Substitutions in a nanobody against a ferritin/DPS domain protein

The target is a ferritin/DPS domain-containing protein from Robinsoniella.

Target sequence: MMQNNSGSTRPVANPDPYPPIKVSRKNPYYAEMLYPAIRAQESEMTAITTYLYQHWILSDRFSDLGKTLMAISKVEMFHLYTIGELITMLGGDPKLANNACECWNADAIDYCQEVHHILAANIASEEGAAAFYQQTAKEIKDPCVSAVLNRLALDEILHVQIFREFLESDKRSV

Starting nanobody, numbered sequentially along the chain: DVQLQASGGGSVQAGGSLRLSCVASQNIFKNYPAGWYRQVPGSQRERVALIGSDSTYYAGSVEGRFTISRDNAKNSIYLQMNNLKPEDSAVYYCRADSFRFYWGQGTQVTVSS

Predicted starting complex, target first:
Amino acid sequence: MMQNNSGSTRPVANPDPYPPIKVSRKNPYYAEMLYPAIRAQESEMTAITTYLYQHWILSDRFSDLGKTLMAISKVEMFHLYTIGELITMLGGDPKLANNACECWNADAIDYCQEVHHILAANIASEEGAAAFYQQTAKEIKDPCVSAVLNRLALDEILHVQIFREFLESDKRSV
Amino acid sequence: DVQLQASGGGSVQAGGSLRLSCVASQNIFKNYPAGWYRQVPGSQRERVALIGSDSTYYAGSVEGRFTISRDNAKNSIYLQMNNLKPEDSAVYYCRADSFRFYWGQGTQVTVSS
Repeated sequence: MMQNNSGSTRPVANPDPYPPIKVSRKNPYYAEMLYPAIRAQESEMTAITTYLYQHWILSDRFSDLGKTLMAISKVEMFHLYTIGELITMLGGDPKLANNACECWNADAIDYCQEVHHILAANIASEEGAAAFYQQTAKEIKDPCVSAVLNRLALDEILHVQIFREFLESDKRSV
Repeated sequence: DVQLQASGGGSVQAGGSLRLSCVASQNIFKNYPAGWYRQVPGSQRERVALIGSDSTYYAGSVEGRFTISRDNAKNSIYLQMNNLKPEDSAVYYCRADSFRFYWGQGTQVTVSS
């Protein structure tokens, strides 16, 4: 369970409790459907590391955004954990690489430092993640798995709203 | 950023064959699941076939008749459709499954009795 740090400006996870992380039965086909969330070049690992980088680069000039990025990265770390648990229970292998040993690596990280680009790119990534979780939840017929994925989507939708608020606030200050 | 282009649809008689192709603008099919989906008007899209890292999966209604394949050198996936039936008539879509979905445009398959 993610904790909101004292002094945070806003909650960064949906207030609904996370459902139990469990599966109805092993299903390697469903594990295949979940692999993109941890293996893709634009994955939960990418979100974690990109938001941490942005926190380090932006915090001096954009303190509230910097704190928010770090808090969101912790939510994305919980998403990575959750998907890894589900993949394992489904009979898959949660390694951050395909079977050809092509590993996730830092080339996935968006190192741009311009705040408008950062916010726009983060919005697009969160929208993609939300849609991925929602559609995958519809396609998986294991209700335990679908419930978890739908709940993760709520966090991604909240992150879209948060980044849009920062983008609109930045436009007004110009 | 990734664009998918599906092709190969058309009209055939029942029992016939078609081969669908989907080419990506980037090398996305190498490491990620990809699949073919179909939609009849008034229904939701349904998955017909999925190709993962080294395994394939088929809907029961097409198993034994359809074969999904991948050619990483051409950034492409294919659906070989044999022994086609009128109930296979639909718009077919390819999809690449990164941590977001990339859809191709549909290609119409029509199977007449």

All structures and outcomes here are computed predictions, and none has been tested in the laboratory.

We begin with S53G, D54G, F99Q and Y102H, a large predicted loss against the parent, our best design so far. In the binder's CDR3, Phe99 rests against the target's Pro36, Ala37, Ala129, Phe132, Tyr133 and the stretch from Glu42 to Glu44. Glutamine covers less of this partly hydrophobic patch, which probably outweighs new hydrogen bonds from binder Gly53 and Ser98 to target Glu32 and Glu42, respectively.

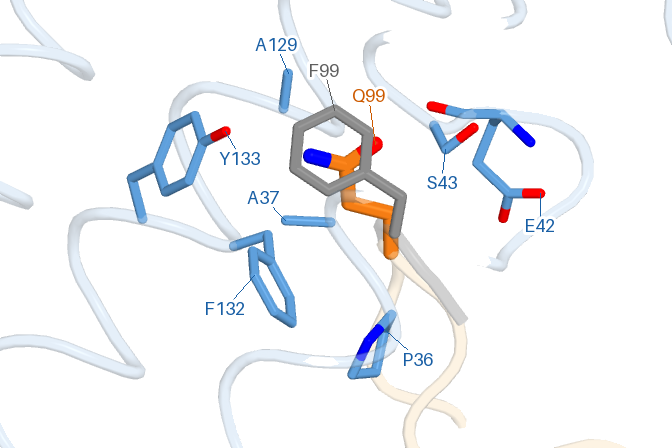
F99Q, with the old side chain in gray, the new in orange, and target residues including Pro36, Phe132 and Tyr133 in blue. Dashes in these pictures mark polar contacts in a single prediction; the text goes by what most predictions agree on, which may be fewer bonds.

The next mutant, N31L, P33R, S98A and F99Y, is far inferior by the score. It has no reliable pose, so we can only reason from the parent. There, binder Asn31 hydrogen-bonds to target Asn98, and binder Pro33 lies against target Pro36. A long, charged arginine may fit that nonpolar contact poorly.

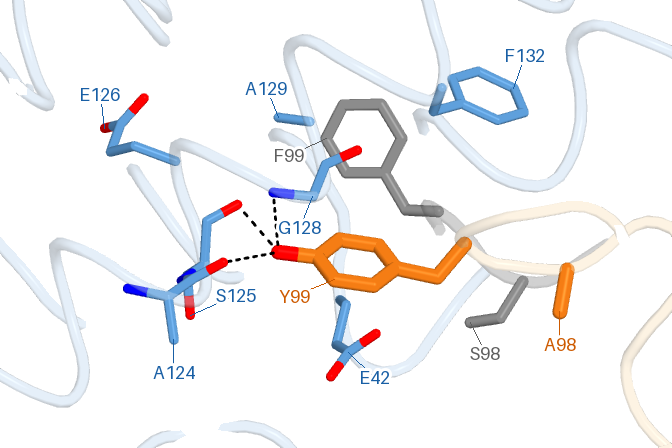
F99Y and S98A near target Glu42, Ala129 and Phe132.

Y32H, G52E, S98D and F99A together are computed to be highly unfavorable, and the placement is uncertain. Alanine removes the ring that fills the hydrophobic patch, while histidine shortens the CDR1 side chain that reaches target Ala40 and the Gln41 backbone. The added acids may also be repelled by target Glu32 and Glu42.

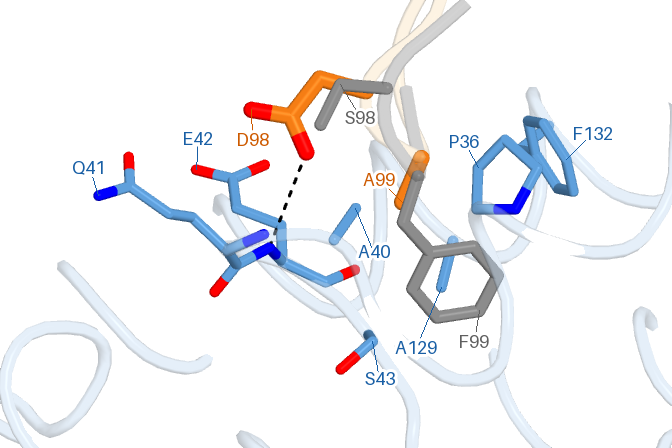
F99A and S98D near target Pro36, Glu42 and Phe132.

With R95G, D97L, S98N and F99Y, predicted affinity is much lower. The model cannot settle on a pose. Glycine gives up the salt bridge from binder Arg95 to target Glu139, a plausible cost, although the other CDR3 changes could matter as much.

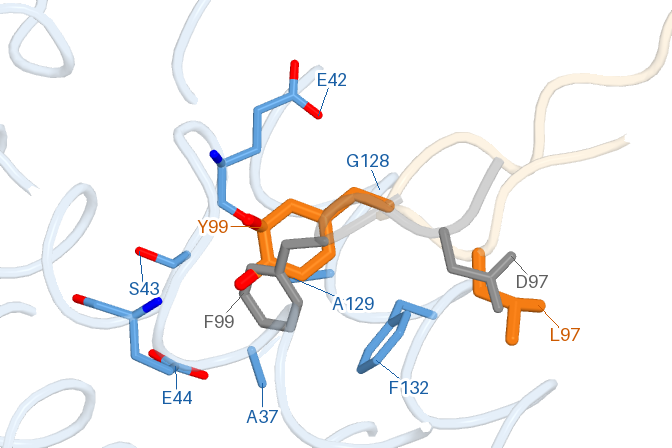
F99Y and D97L near target Ala37, Glu42 and Phe132.

Now take N31L, D54S, Y57F and F99M, a predicted gain. Binder Leu31 still touches target Asn98, and its backbone bonds to that of target Asn99. In CDR2, Phe57 extends the old contact with target Tyr29 to Pro28 and Glu32. Binder Met99 covers less than phenylalanine did, but keeps target Pro36, Ala37, Glu42, Ala129 and Phe132. Glutamine also covered less, so staying nonpolar may matter more than coverage. We cannot divide the credit, and all four substitutions pass into the new parent.

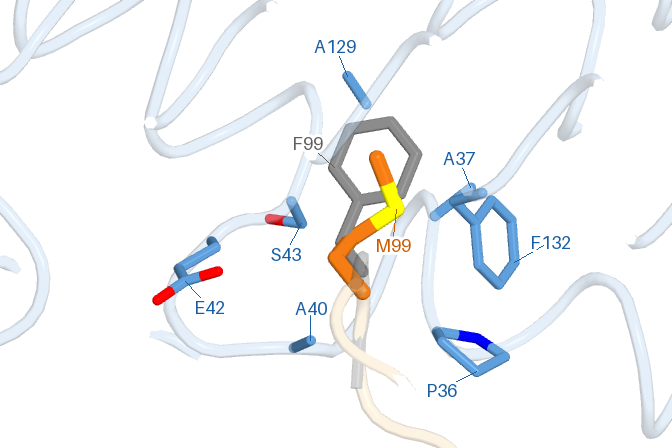
F99M near target Pro36, Ala37, Ala129 and Phe132.

G52W, R95N, R100G and F101I make a mutant far inferior to this parent by the score. The nanobody docks differently, with its Trp52 on the patch Met99 had occupied. The salt bridge to target Glu139 is gone, and binder Ile101 loses the hold phenylalanine had on target Phe132 and Gln135. The new packing apparently does not repay those losses.

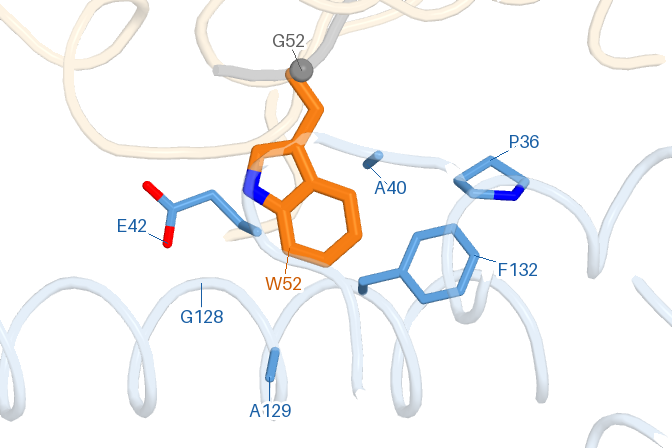
G52W near target Pro36, Ala129 and Phe132, with the old binder laid onto the new pose.

For K30Y, L50R, F57M and S98A, we see a large predicted loss and no dependable pose. In the parent, binder Lys30 touches target Ala100, while binder Leu50 and Phe57 both lean on target Tyr29. Putting a charge there and removing a ring may spoil that hydrophobic cluster.

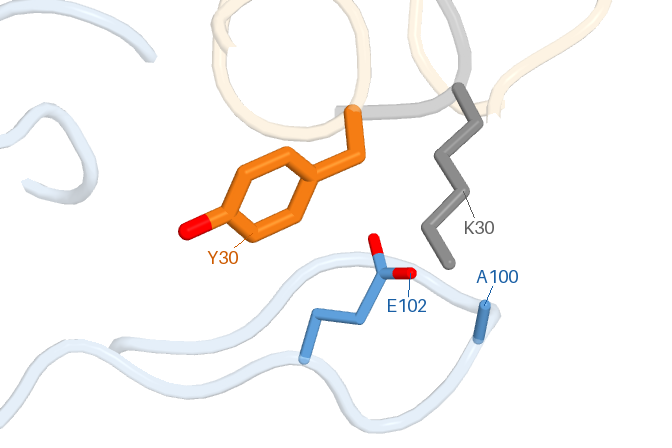
K30Y near target Ala100 and Glu102.

Predicted affinity is also much lower with L31I, Y32F and R95H. Although the pose is unresolved, the chemistry offers clues. Phenylalanine lacks the hydroxyl with which binder Tyr32 probably bonds to the target's Gln41 backbone. Histidine, short and mostly neutral, is unlikely to replace the salt bridge to target Glu139.

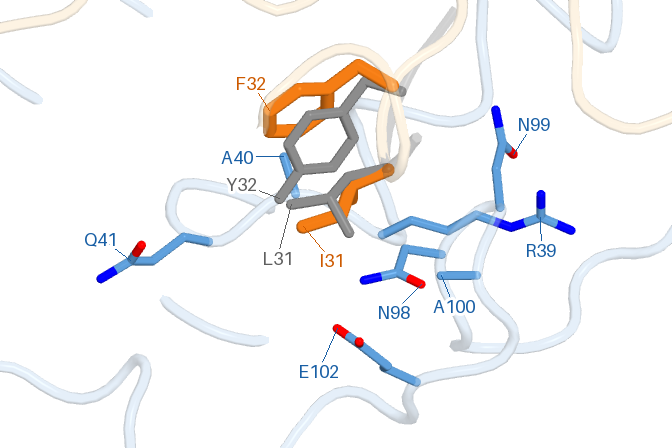
L31I and Y32F laid onto the parent's pose, near target Ala40, Gln41 and Asn98.

The combination of K30R, L31K, L50V and F101T is computed to be strongly unfavorable, with no convincing placement. Valine shortens the side chain against target Tyr29, and threonine removes the ring against target Phe132. Lost packing on both helices is a reasonable guess, and the effect of the CDR1 substitutions remains unknown.

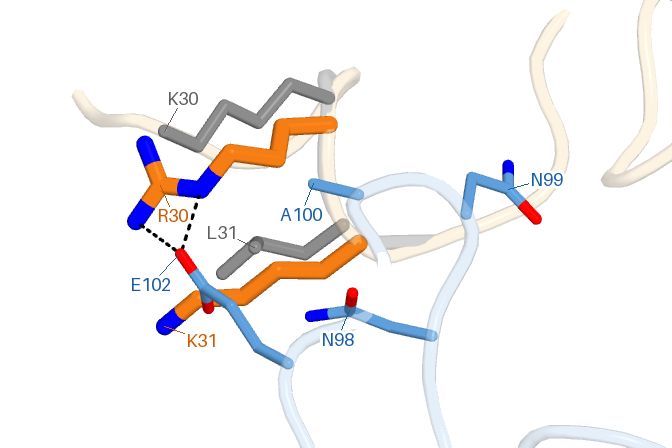
K30R and L31K near target Asn98, Asn99 and Glu102.

Next come L50M, G52K, R95W and S98Q, far inferior by the score. Again the docking is uncertain. Tryptophan cannot supply the charge that pairs with target Glu139. Binder Gly52 only grazes target Glu32 and Asn99 in the parent, but there may be little room there for lysine.

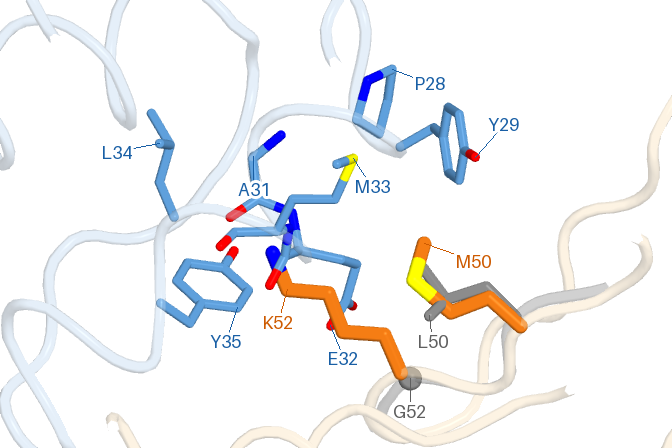
G52K and L50M laid onto the parent's pose, near target Tyr29 and Glu32.

K30I, S53D, R95K and D97N bring a large predicted loss. Yet binder Asp53 gains a salt bridge to target Arg39, Ile30 bonds through its backbone to target Asn98, and Lys95 still pairs with target Glu139. Binder Leu31 does lose its backbone bond to target Asn99, and framework Arg47 its packing on target Met33. These contacts do not explain so large a drop.

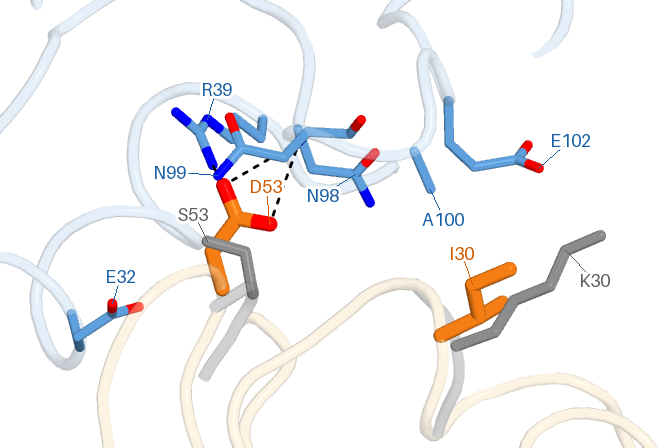
S53D and K30I near target Glu32, Arg39 and Asn99.

When we combine G52Y, S53T and R95F, predicted affinity is far lower and no trustworthy pose emerges. Bulkier CDR2 residues may crowd target Asn99, which binder Ser53 touches in the parent. Phenylalanine also leaves target Glu139 without one of its charged partners.

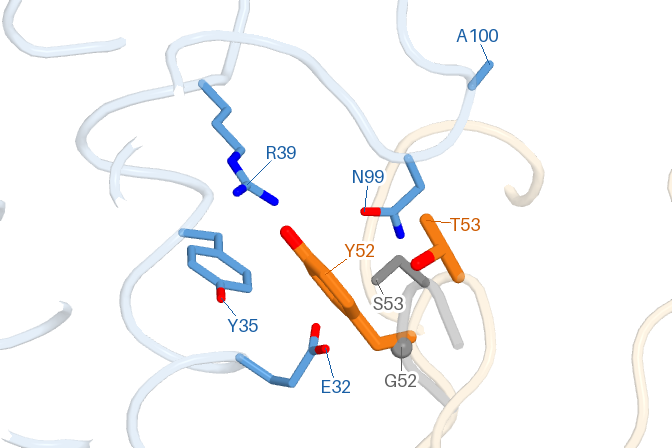
G52Y and S53T laid onto the parent's pose, near target Glu32, Arg39 and Asn99.

The mutant carrying L31F, P33D and G52N is computed to be very unfavorable. Its position on the target is unclear. In the parent, binder Pro33 and Gly52 both brush target Glu32 and Asn99. Aspartate could repel that glutamate, and replacing proline and glycine may reshape the loops.

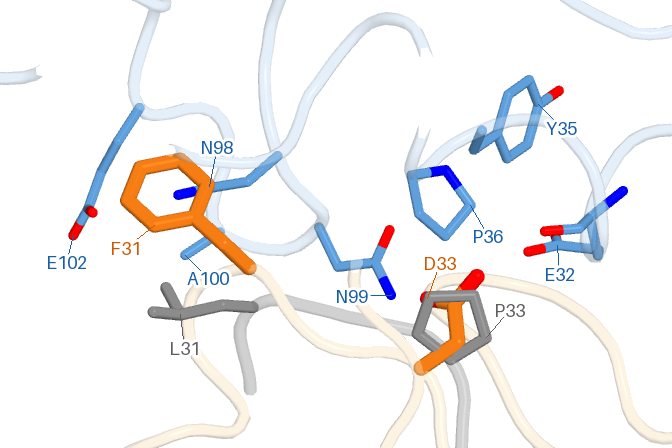
L31F and P33D laid onto the parent's pose, near target Glu32, Pro36 and Asn98.

I28V, K30R, L31N and S55G yield a design superior by the score. Binder Arg30 keeps the contact with target Ala100 and adds a salt bridge to target Glu102. The restored Asn31 hydrogen-bonds to target Asn98, and the binder's backbone at Phe29, Arg30 and Tyr32 now bonds to target Asn99. Binder Val28 and Gly55 make little or no contact. The CDR1 network is the likely source of the gain, though K30R also appeared in an unfavorable mutant. This becomes the parent.

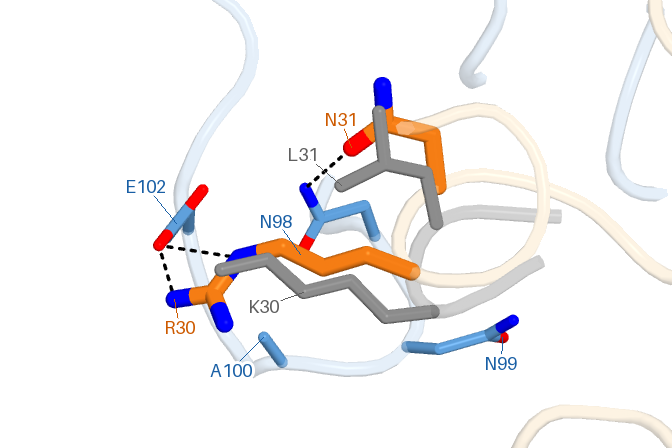
K30R and L31N near target Asn98, Asn99, Ala100 and Glu102.

S53Y, F57R, R95D and F101W give a large predicted loss, without a credible pose. The parent's Ser53 now hydrogen-bonds to target Glu32, Arg39 and Asn99, in a space tyrosine may overfill. Aspartate puts a negative charge opposite target Glu139, and the other substitutions alter the rings against target Tyr29 and Phe132.

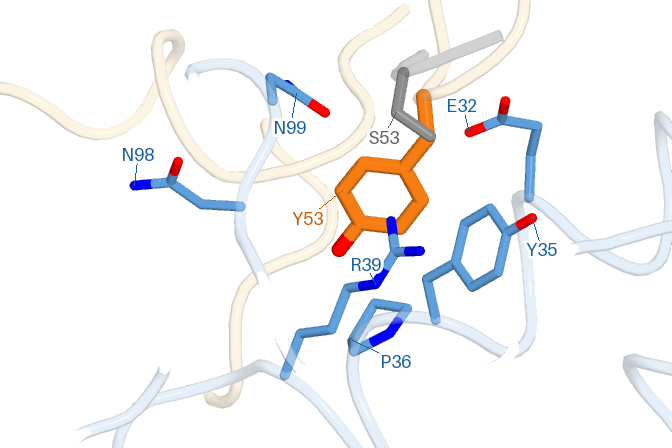
S53Y laid onto the parent's pose, near target Glu32, Arg39 and Asn99.

With A34S, S54G and T56A, predicted affinity is higher. Binder positions 34 and 56 make no lasting contact before or after. Binder Ser53 and position 54 lose side-chain bonds to target Glu32 but keep their backbone bonds, while binder Pro33 and Leu50 now pack against it. Perhaps a trimmer CDR2 settles closer to the helix. These substitutions are kept.

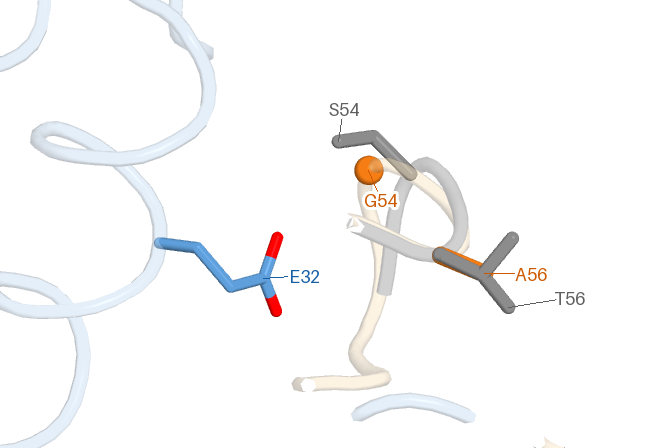
S54G and T56A near target Glu32.

That mutant is the best overall, far superior to the start by the score, and its interface is modelled with confidence. It carries I28V, K30R, A34S, D54G, S55G, T56A, Y57F and F99M.

Final sequence: DVQLQASGGGSVQAGGSLRLSCVASQNVFRNYPSGWYRQVPGSQRERVALIGSGGAFYAGSVEGRFTISRDNAKNSIYLQMNNLKPEDSAVYYCRADSMRFYWGQGTQVTVSS

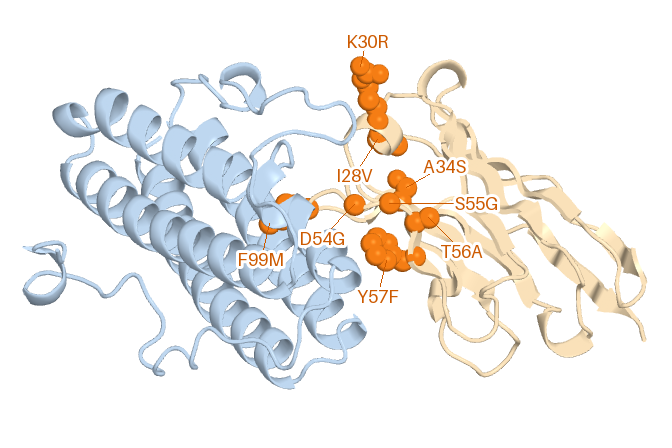
The final complex, with the target pale blue, the binder pale orange, and side chains that differ from the start as orange spheres.

So what does this target want? The predictions favor nonpolar side chains on its helices: binder Met99 against target Pro36, Ala37, Ala129 and Phe132, binder Phe101 against target Phe132, and binder Leu50 and Phe57 around target Tyr29. They favor arginines at binder positions 47 and 95 for target Glu139, and at 30 for target Glu102. The CDR1 backbone should hydrogen-bond to target Asn99, with binder Asn31 reaching target Asn98, Tyr32 reaching the target's Gln41 backbone, and Pro33 resting on target Pro36. Binder positions 52 to 55 do best small, with Ser53 bonding to target Arg39.

The predictions argue against bulk at binder positions 52 and 53, polar or tiny residues at 99, and any replacement of Arg95, even lysine. Because every substitution came in a group, these preferences are inferences about combinations, and no single residue's contribution has been isolated.